# Reshaping a minibinder for phosphoribosyl-ATP pyrophosphohydrolase

The target was phosphoribosyl-ATP pyrophosphohydrolase from Neisseriales, an enzyme of histidine biosynthesis. Its largely helical site combined a methionine-rich patch with a stretch of acidic side chains, and a 67-residue minibinder faced it with two helices.

Target sequence: MSRDRFVTDRHAFMAAAGEPQPQSPVFRPQQLPMWETMLAEELAELREAIDHYRAVDPNDADALAAAQAEFCAEGCDAINVLVGLMISQGLPIDAMADAIHAANMAKCVDGHMVRRDDGKILKPAGWQPADKLGVILAARQRQMEKAQG

Starting binder: MKTLQERKLERRLERARFYAEEYENSDGEYARAAAYAFKDSSSGLLSNFELSDEDREEFEELLRKIR

A model of the two together, with the target as the first chain:
């Protein structure tokens, strides 16, 4: 079933581009410098798009829409590079995102987040952070089970 | 005087050419990542910009070569 649209779509694009997609966490450090370069380039374009957006005349509807399109598009491009980077190392993005989201939503008490005077969200009693290592270990275990069966 | 869109296109062309050069001048996993970076940037170029016939032919030939 579809998980995250960015992750699903990026898997499809990387497959079409002939890029191997590891099925479980792997360690491929020689790929990282190029992925870091790609990310740096996209973040620079996103920064430029934000600078342009910040400076737009809001009374010029065409200019505003064009600036919003550029900002949104560069944001999506940056997300795509981050997703691709993690996919290239076989990292379980969906499971990790689910675990982090669940921990964040568990900070709600009676449907509300409780805040300090400085705006920091306080955690309720018994709150637990995401088990990030467990997500990785579970992904490894699932792949080992598939390889045996 | 070049427009903002013309300057953006020039930067995107230079970036894609950089990735192709990194592929040509390297090997192993780094070159594989560079090939992917080239394919990703070239796909965006060919899809989202009005390229000259010369530039279009350049990138289509590079896409056939870089697998």
């Amino acid at each position: 079933m579809s998980r995250d649209r960015f992750v699903t779509d990026r898997h499809a694009f990387m497959a079409a581009a002939g890029e191997p997609q590891p099925q479980s966490p792997v360690f491929r450090p020689q790929q990282l410098p190029m992925w870091e370069t790609m990310l740096a380039e996209e973040l620079a374009e996103l920064r430029e798009a934000i600078d342009h957006y910040r400076a737009v005349d809001p009374n010029d509807a065409d200019a505003l829409a064009a600036a919003q399109a550029e900002f949104c598009a560069e944001g999506c491009d940056a997300i795509n590079v981050l997703v691709g980077l993690m996919i290239s190392q076989g990292l379980p993005i969906d499971a990790m995102a689910d675990a982090i989201h669940a921990a964040n939503m568990a900070k709600c008490v009676d449907g509300h987040m409780v805040r300090r005077d400085d705006g920091k969200i306080l955690k309720p009693a018994g709150w637990q952070p995401a088990d990030k290592l467990g997500v990785i270990l579970a992904a490894r275990q699932r792949q080992m089970e598939k390889a045996q069966g | 005087m070049k427009t903002l869109q013309e300057r953006k296109l020039e930067r995107r062309l230079e970036r894609a050419r950089f990735y192709a050069e990194e592929y040509e001048n390297s090997d192993g996993e780094y070159a594989r990542a560079a090939a992917y970076a080239f394919k990703d940037s070239s796909s965006g170029l060919l899809s989202n910009f009005e390229l000259s016939d010369e530039d279009r032919e350049e990138f289509e030939e590079l896409l056939r070569k870089i697998r």

All structures and outcomes here were computed, and none was confirmed by experiment. Each mutant was built from, and compared with, the best design so far, called the incumbent. Changed residues are always the binder's, and their contact partners the target's.

## 1. p.Leu4Tyr, p.Gln5Arg and p.Asp40Glu

Leu4 and Gln5, on the binder's first helix, had no steady partners. Asp40, on the second, paired with the target's Arg10 and touched Phe13. Predicted binding was enhanced, making this mutant the incumbent. Tyr4 lay against Glu48, Ala49, His52 and Glu70, Arg5 formed a salt bridge with Glu70, and Glu40 kept the aspartate's partners. The wider footprint probably helped, though no change was tested alone.

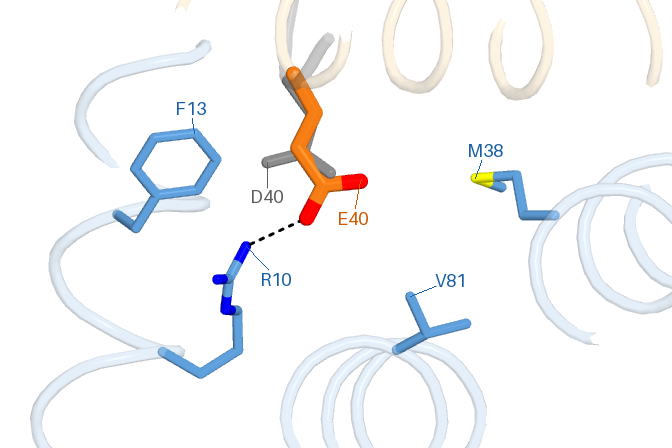
p.Asp40Glu beside the target's Arg10 and Phe13, with the old side chain gray, the new one orange and target residues blue. Throughout, dashed lines are the polar contacts of just the one model drawn; the description keeps to bonds found in a majority of the models.

## 2. p.Glu29Tyr

Glu29, on helix 2, rested against the target's Gln30 and Gln31. The prediction flagged a large affinity loss. Tyr29 touched Arg28 and Gln31 instead. A bulky ring may suit this polar edge poorly, but the contacts hardly explained so large a drop.

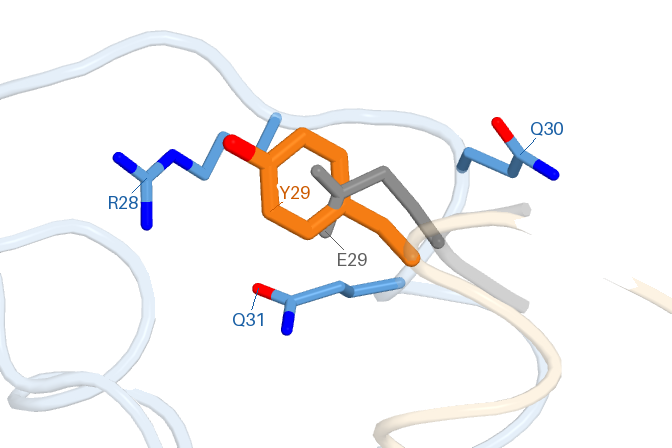
p.Glu29Tyr near the target's Arg28, Gln30 and Gln31.

## 3. p.Ala34Arg

The binder's Ala34 sat against the target's Met34. Arginine here seemed highly unfavorable to predicted binding. The mutant could not be placed reliably, perhaps because a long, charged side chain could not fit where a methyl group had.

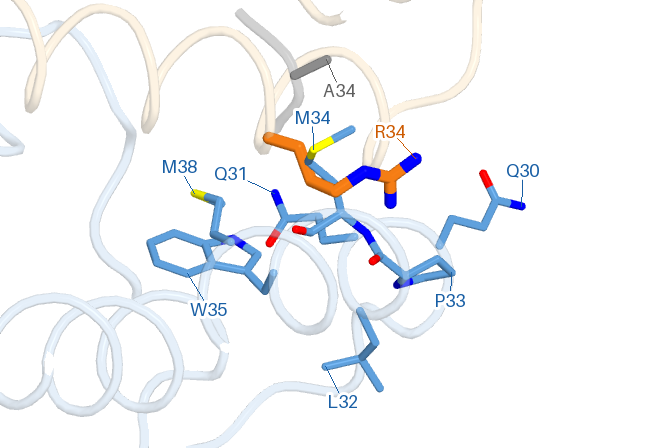
p.Ala34Arg laid onto the earlier design's pose, near the target's Gln31, Pro33 and Met34.

## 4. p.Ala33Val and p.Ser42Tyr

On helix 2, Ala33 touched the target's Gln31 and Met34, while Ser42 had no lasting contact. The pair appeared to improve modelled binding and was carried forward. Val33 also reached Trp35, whereas Tyr42 found no steady partner. Fuller hydrophobic packing was a possible reason, but the credit could not be divided.

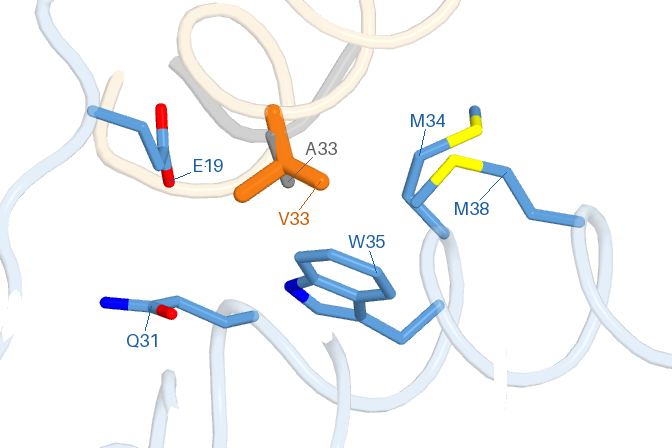
p.Ala33Val beside the target's Gln31, Met34 and Trp35.

## 5. p.Lys8Arg, p.Arg12Tyr and p.Glu22Lys

Along helix 1, Lys8 paired with the target's Glu70 and Glu74 and touched Glu45. Arg12 paired with Glu42, Glu74 and Asp77, and Glu22 touched Met34. Bearing these changes, the binder was predicted to bind far less strongly. Arg8 kept its salt bridges and Lys22 its contact, but Tyr12 only touched Glu45 and hydrogen-bonded to Glu74. Losing charge amid those acids was the likeliest cost.

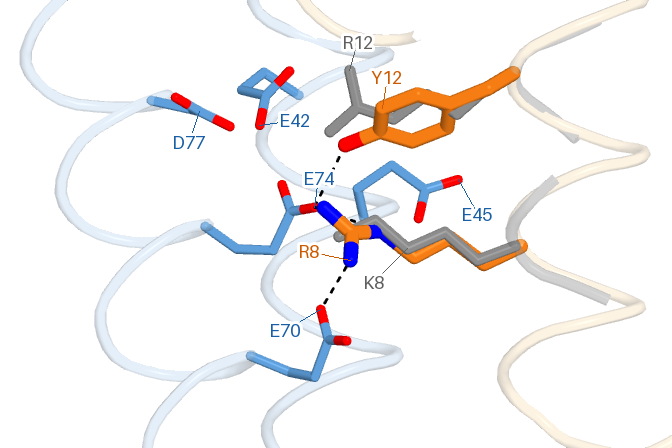
p.Arg12Tyr and p.Lys8Arg among the target's Glu42, Glu45, Glu70, Glu74 and Asp77.

## 6. p.Tyr4Phe and p.Val33Ala

Tyr4 covered the target's Glu48, Ala49, His52 and Glu70, and Val33 met Gln31, Met34 and Trp35. Set against the incumbent, the mutant was about equal in predicted binding and was not adopted. Phe4 kept every partner, while Ala33 lost Trp35. Unless the effects cancelled, neither the hydroxyl nor valine's extra bulk mattered much.

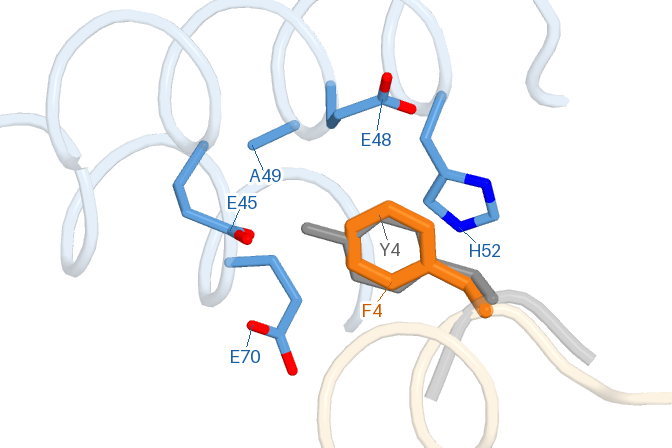
p.Tyr4Phe beside the target's Glu48, Ala49, His52 and Glu70.

## 7. p.Tyr4Lys

Here the ring spanning the target's Glu48, Ala49, His52 and Glu70 gave way to lysine. Predicted binding was diminished. Lys4 hydrogen-bonded to His52 and paired with Glu70, but left Glu48 and Ala49, and the binder's Arg5 lost its salt bridge. A broad ring apparently served better than another charge.

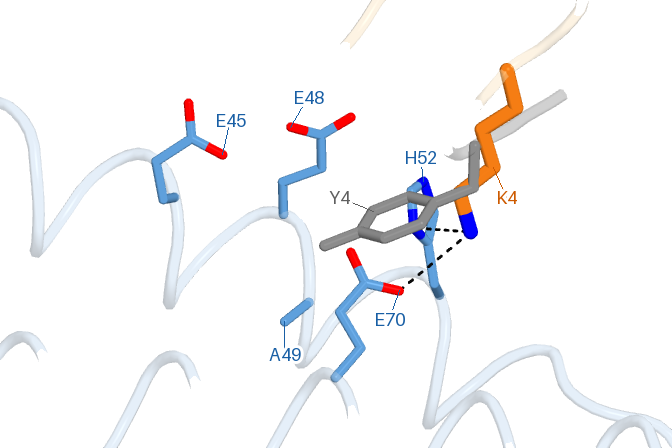
p.Tyr4Lys near the target's Glu48, Ala49, His52 and Glu70.

## 8. p.Tyr4Gln, p.Tyr30Lys and p.Val33Ala

Tyr4 lay on the target's His52 and its neighbors, Tyr30 on Pro33 and Met34, and Val33 on Gln31, Met34 and Trp35. The model flagged a steep affinity loss. Gln4 held only His52, Lys30 touched only Gln30, and Ala33 lost Trp35. Since Ala33 had been tolerated in mutant 6, the missing rings were the stronger suspects.

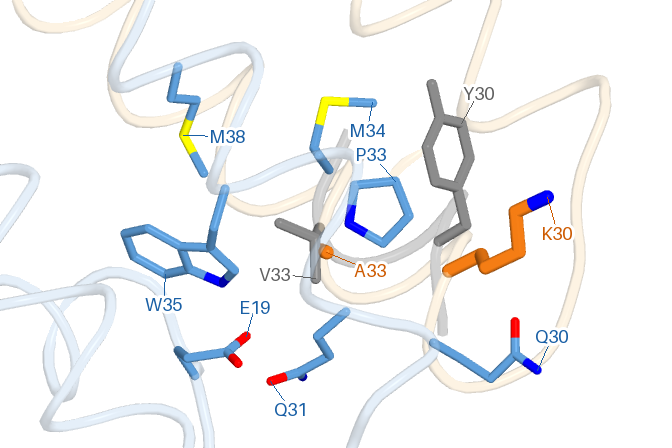
p.Val33Ala and p.Tyr30Lys near the target's Gln30, Pro33, Met34 and Trp35.

## 9. p.Arg11Ile and p.Ala34Pro

Arg11 paired with the target's Glu45 and leaned on Glu48, while the binder's Ala34 touched Met34. Together the changes seemed very unfavorable to computed binding. Ile11 merely grazed Glu45, and Pro34 still met Met34. The lost salt bridge, proline's tendency to distort a helix, or both could have been responsible.

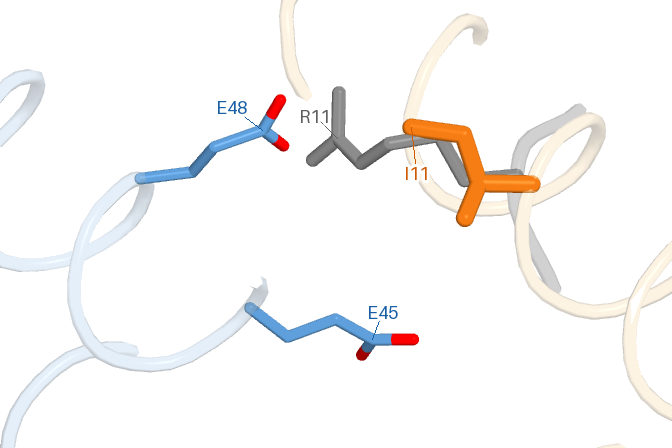
p.Arg11Ile beside the target's Glu45 and Glu48.

## 10. p.Arg15Met

Arg15, on helix 1, lay against the target's Glu41, hydrogen-bonded to its backbone and paired with Glu42. The change appeared to improve predicted binding, and the mutant became the incumbent. Met15 simply rested on Glu41, which gained a salt bridge from the binder's Arg12 and a hydrogen bond from its Tyr19. A neutral side chain may have relieved crowding among positive charges and let its neighbors engage.

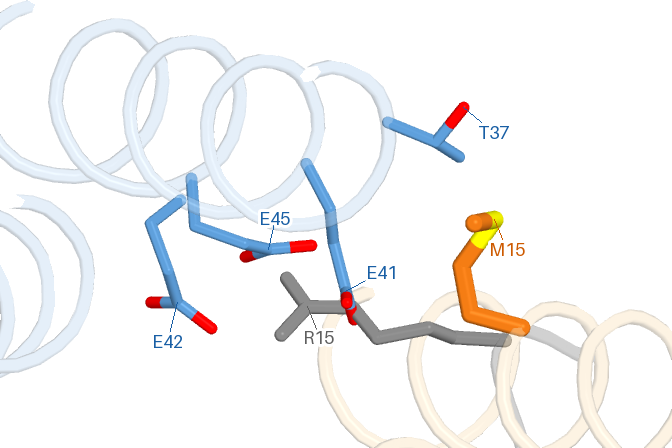
p.Arg15Met near the target's Thr37, Glu41, Glu42 and Glu45.

## 11. p.Lys8Asp, p.Tyr19Asp and p.Arg32Lys

Lys8 paired with the target's Glu70 and Glu74. Tyr19 covered Met34, Met38 and Glu41, and Arg32 paired with Glu19 and touched Pro20. With these changes, the binder was expected to bind much less strongly. No dependable pose emerged. The new aspartates plausibly repelled the acidic surface, with Asp19 also leaving the methionines uncovered.

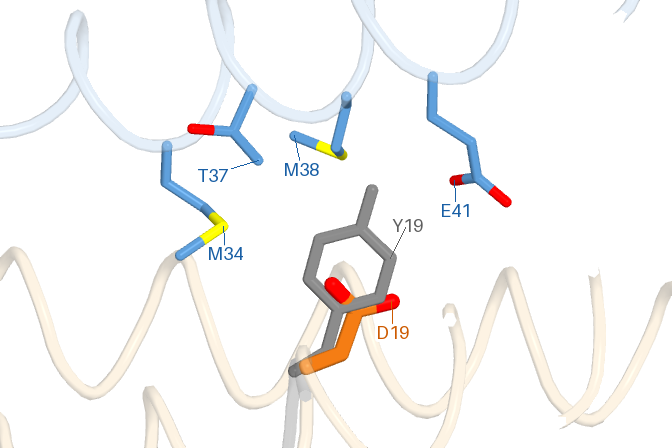
p.Tyr19Asp laid onto the earlier design's pose, near the target's Met34, Met38 and Glu41.

## 12. p.Met15Arg and p.Arg32Pro

Met15 rested on the target's Glu41, and Arg32, on helix 2, held Glu19 and Pro20. Against the incumbent, predicted binding was far inferior. Arg15 regained its former partners, and the binder's Arg12 and Tyr19 lost their bonds to Glu41, reversing the gains of mutant 10. Pro32 scarcely reached Glu19 and may also have strained the helix.

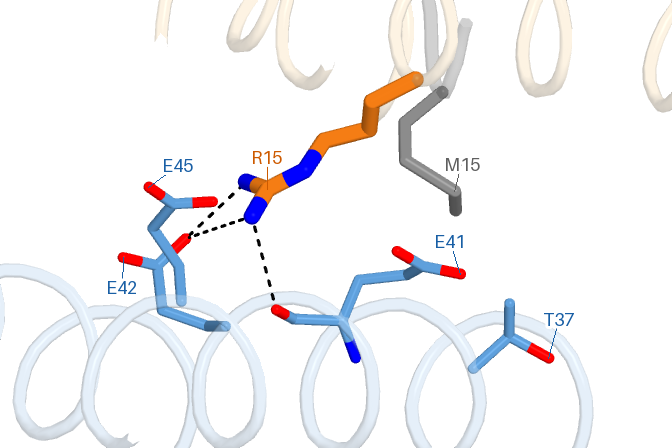
p.Met15Arg near the target's Thr37, Glu41, Glu42 and Glu45.

## 13. p.Arg12Tyr, p.Phe18Tyr and p.Glu29Asp

Arg12 now paired with the target's Glu41, Glu42, Glu74 and Asp77. Phe18 touched Thr37, and Glu29 touched Gln31. Modelled binding was diminished. Tyr12 again managed only a contact with Glu45 and a hydrogen bond to Glu74. Tyr18 just brushed Thr37, and Asp29 met Gln30 and Gln31. The vanished salt bridges probably mattered most.

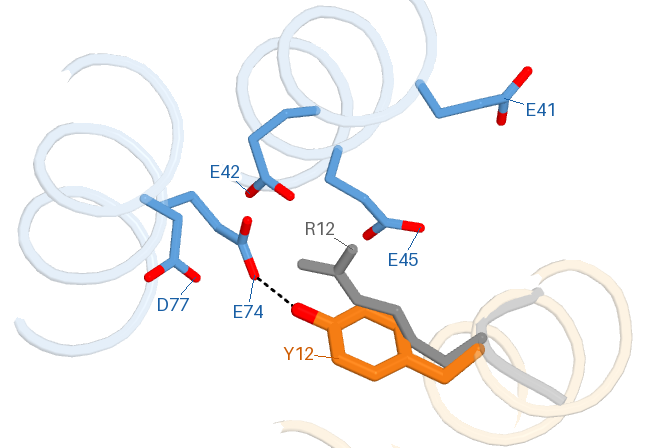
p.Arg12Tyr among the target's Glu41, Glu42, Glu45, Glu74 and Asp77.

## 14. p.Arg11Asp

Arg11 formed a salt bridge with the target's Glu45 and lay along Glu48. The prediction flagged an affinity loss. Asp11 put a negative charge near both glutamates, and the binder's Arg12 and Tyr19 lost their bonds to Glu41. Repulsion had likely replaced attraction.

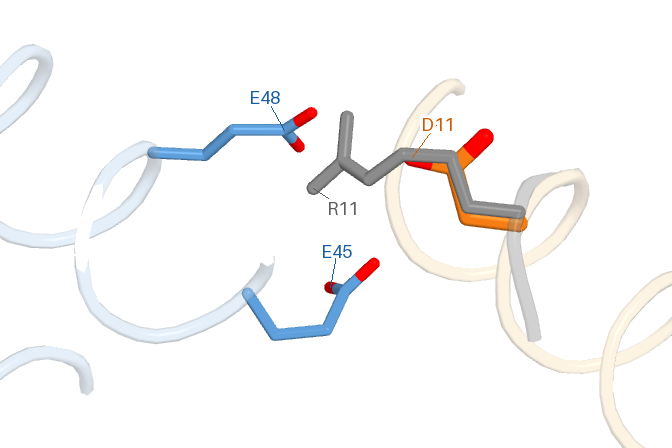
p.Arg11Asp beside the target's Glu45 and Glu48.

## 15. p.Arg12Glu and p.Arg32Lys

Arg12 sat within the target's acidic cluster, and Arg32 held its Glu19 and Pro20. In the incumbent, these changes seemed strongly unfavorable to predicted binding. Glu12 faced the like charges of Glu45 and Glu74, while Lys32 hardly met Glu19. Charge reversal was the more obvious suspect, although lysine also failed to reproduce arginine's contacts.

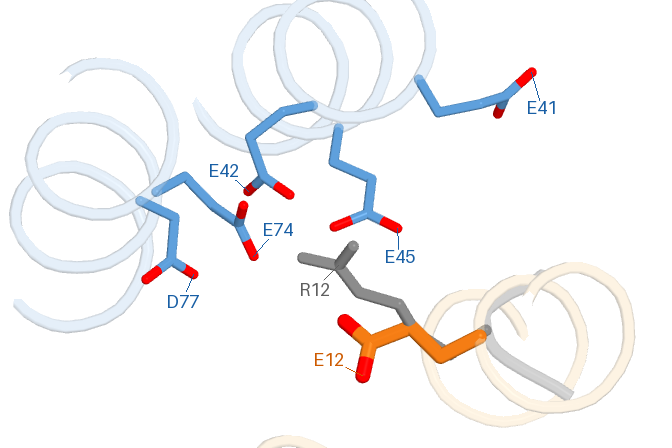
p.Arg12Glu among the target's Glu41, Glu42, Glu45, Glu74 and Asp77.

## 16. p.Tyr19Ile

The binder's Tyr19 covered the target's Met34, Met38 and Glu41, hydrogen-bonding to the last. The change appeared to impair computed binding. Ile19 only skimmed Met34, and the binder's Tyr36 lost touch with Met38. Hydrophobicity alone seemed insufficient without tyrosine's reach and hydroxyl.

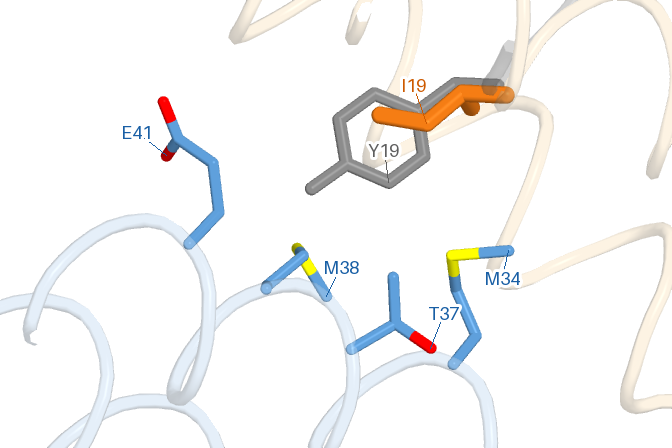
p.Tyr19Ile near the target's Met34, Met38 and Glu41.

## 17. p.Arg11Lys, p.Arg12Met and p.Arg32Gln

Arg11 engaged the target's Glu45 and Glu48, Arg12 the acidic cluster, and Arg32 Glu19 and Pro20. Bearing these changes, the binder was predicted to bind far more weakly. Lys11 switched to Glu41, Met12 made only glancing contact with Glu45, and Gln32 kept Pro20 but traded its salt bridge for a hydrogen bond. The depleted charge pairing probably explained the drop.

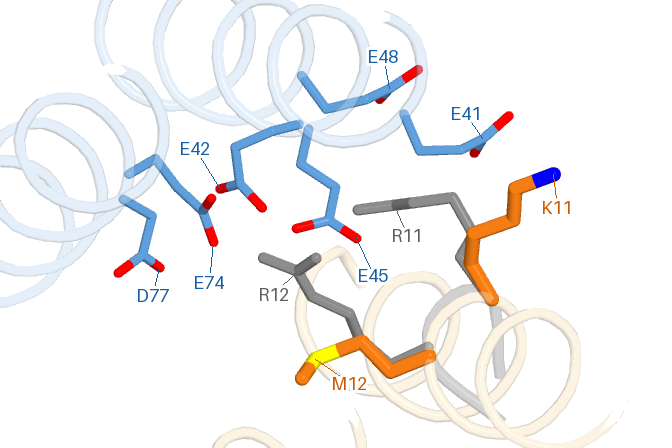
p.Arg12Met and p.Arg11Lys near the target's Glu41, Glu45, Glu48 and Glu74.

## 18. p.Glu29Arg and p.Ala37Gln

On helix 2, Glu29 touched the target's Gln31, and Ala37 nestled against Met34 and Met38. Beside the incumbent, the mutant's predicted binding was much poorer. Its placement was uncertain. Gln37 may have crowded the methionines, or Arg29 may have been repelled by the target's Arg28.

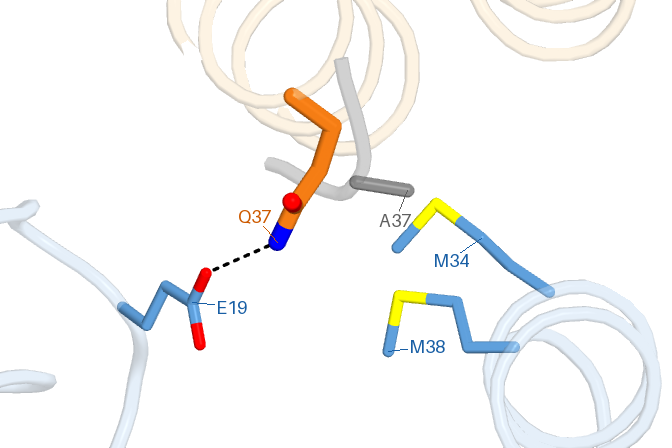
p.Ala37Gln near the target's Glu19, Met34 and Met38.

## What the predictions favor

Mutant 10 was the best design overall, with a confidently modelled interface and predicted binding far better than the start. It carried p.Leu4Tyr, p.Gln5Arg, p.Arg15Met, p.Ala33Val, p.Asp40Glu and p.Ser42Tyr.

Final binder: MKTYRERKLERRLEMARFYAEEYENSDGEYARVAAYAFKESYSGLLSNFELSDEDREEFEELLRKIR

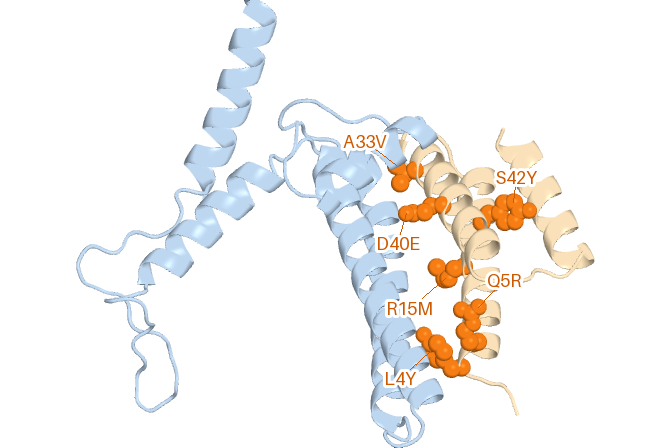
The final complex, with the target pale blue, the binder pale orange and side chains that differ from the start as orange spheres.

On the binder's first helix, the predictions favor positive charges facing the target's acids, especially arginine at 11 and 12, with Arg5 and Lys8 supplying further salt bridges. More charge was not always better: position 15 preferred methionine, and position 4 an aromatic ring. Tyrosine at 19 linked the target's methionine patch to its Glu41.

On the second helix, they favor keeping Tyr30, small residues at 33, 34 and 37 against the target's methionines, an acid at 29, and Arg32 opposite the target's Glu19. Much of that evidence came from combined changes. The binder's Tyr36 packed broadly but was never varied, and its Glu40 paired with the target's Arg10.

The modelled results argue against acids facing the acidic stretch, long side chains in the tight alanine positions, prolines within the second helix, and giving up the rings at 4, 19 and 30.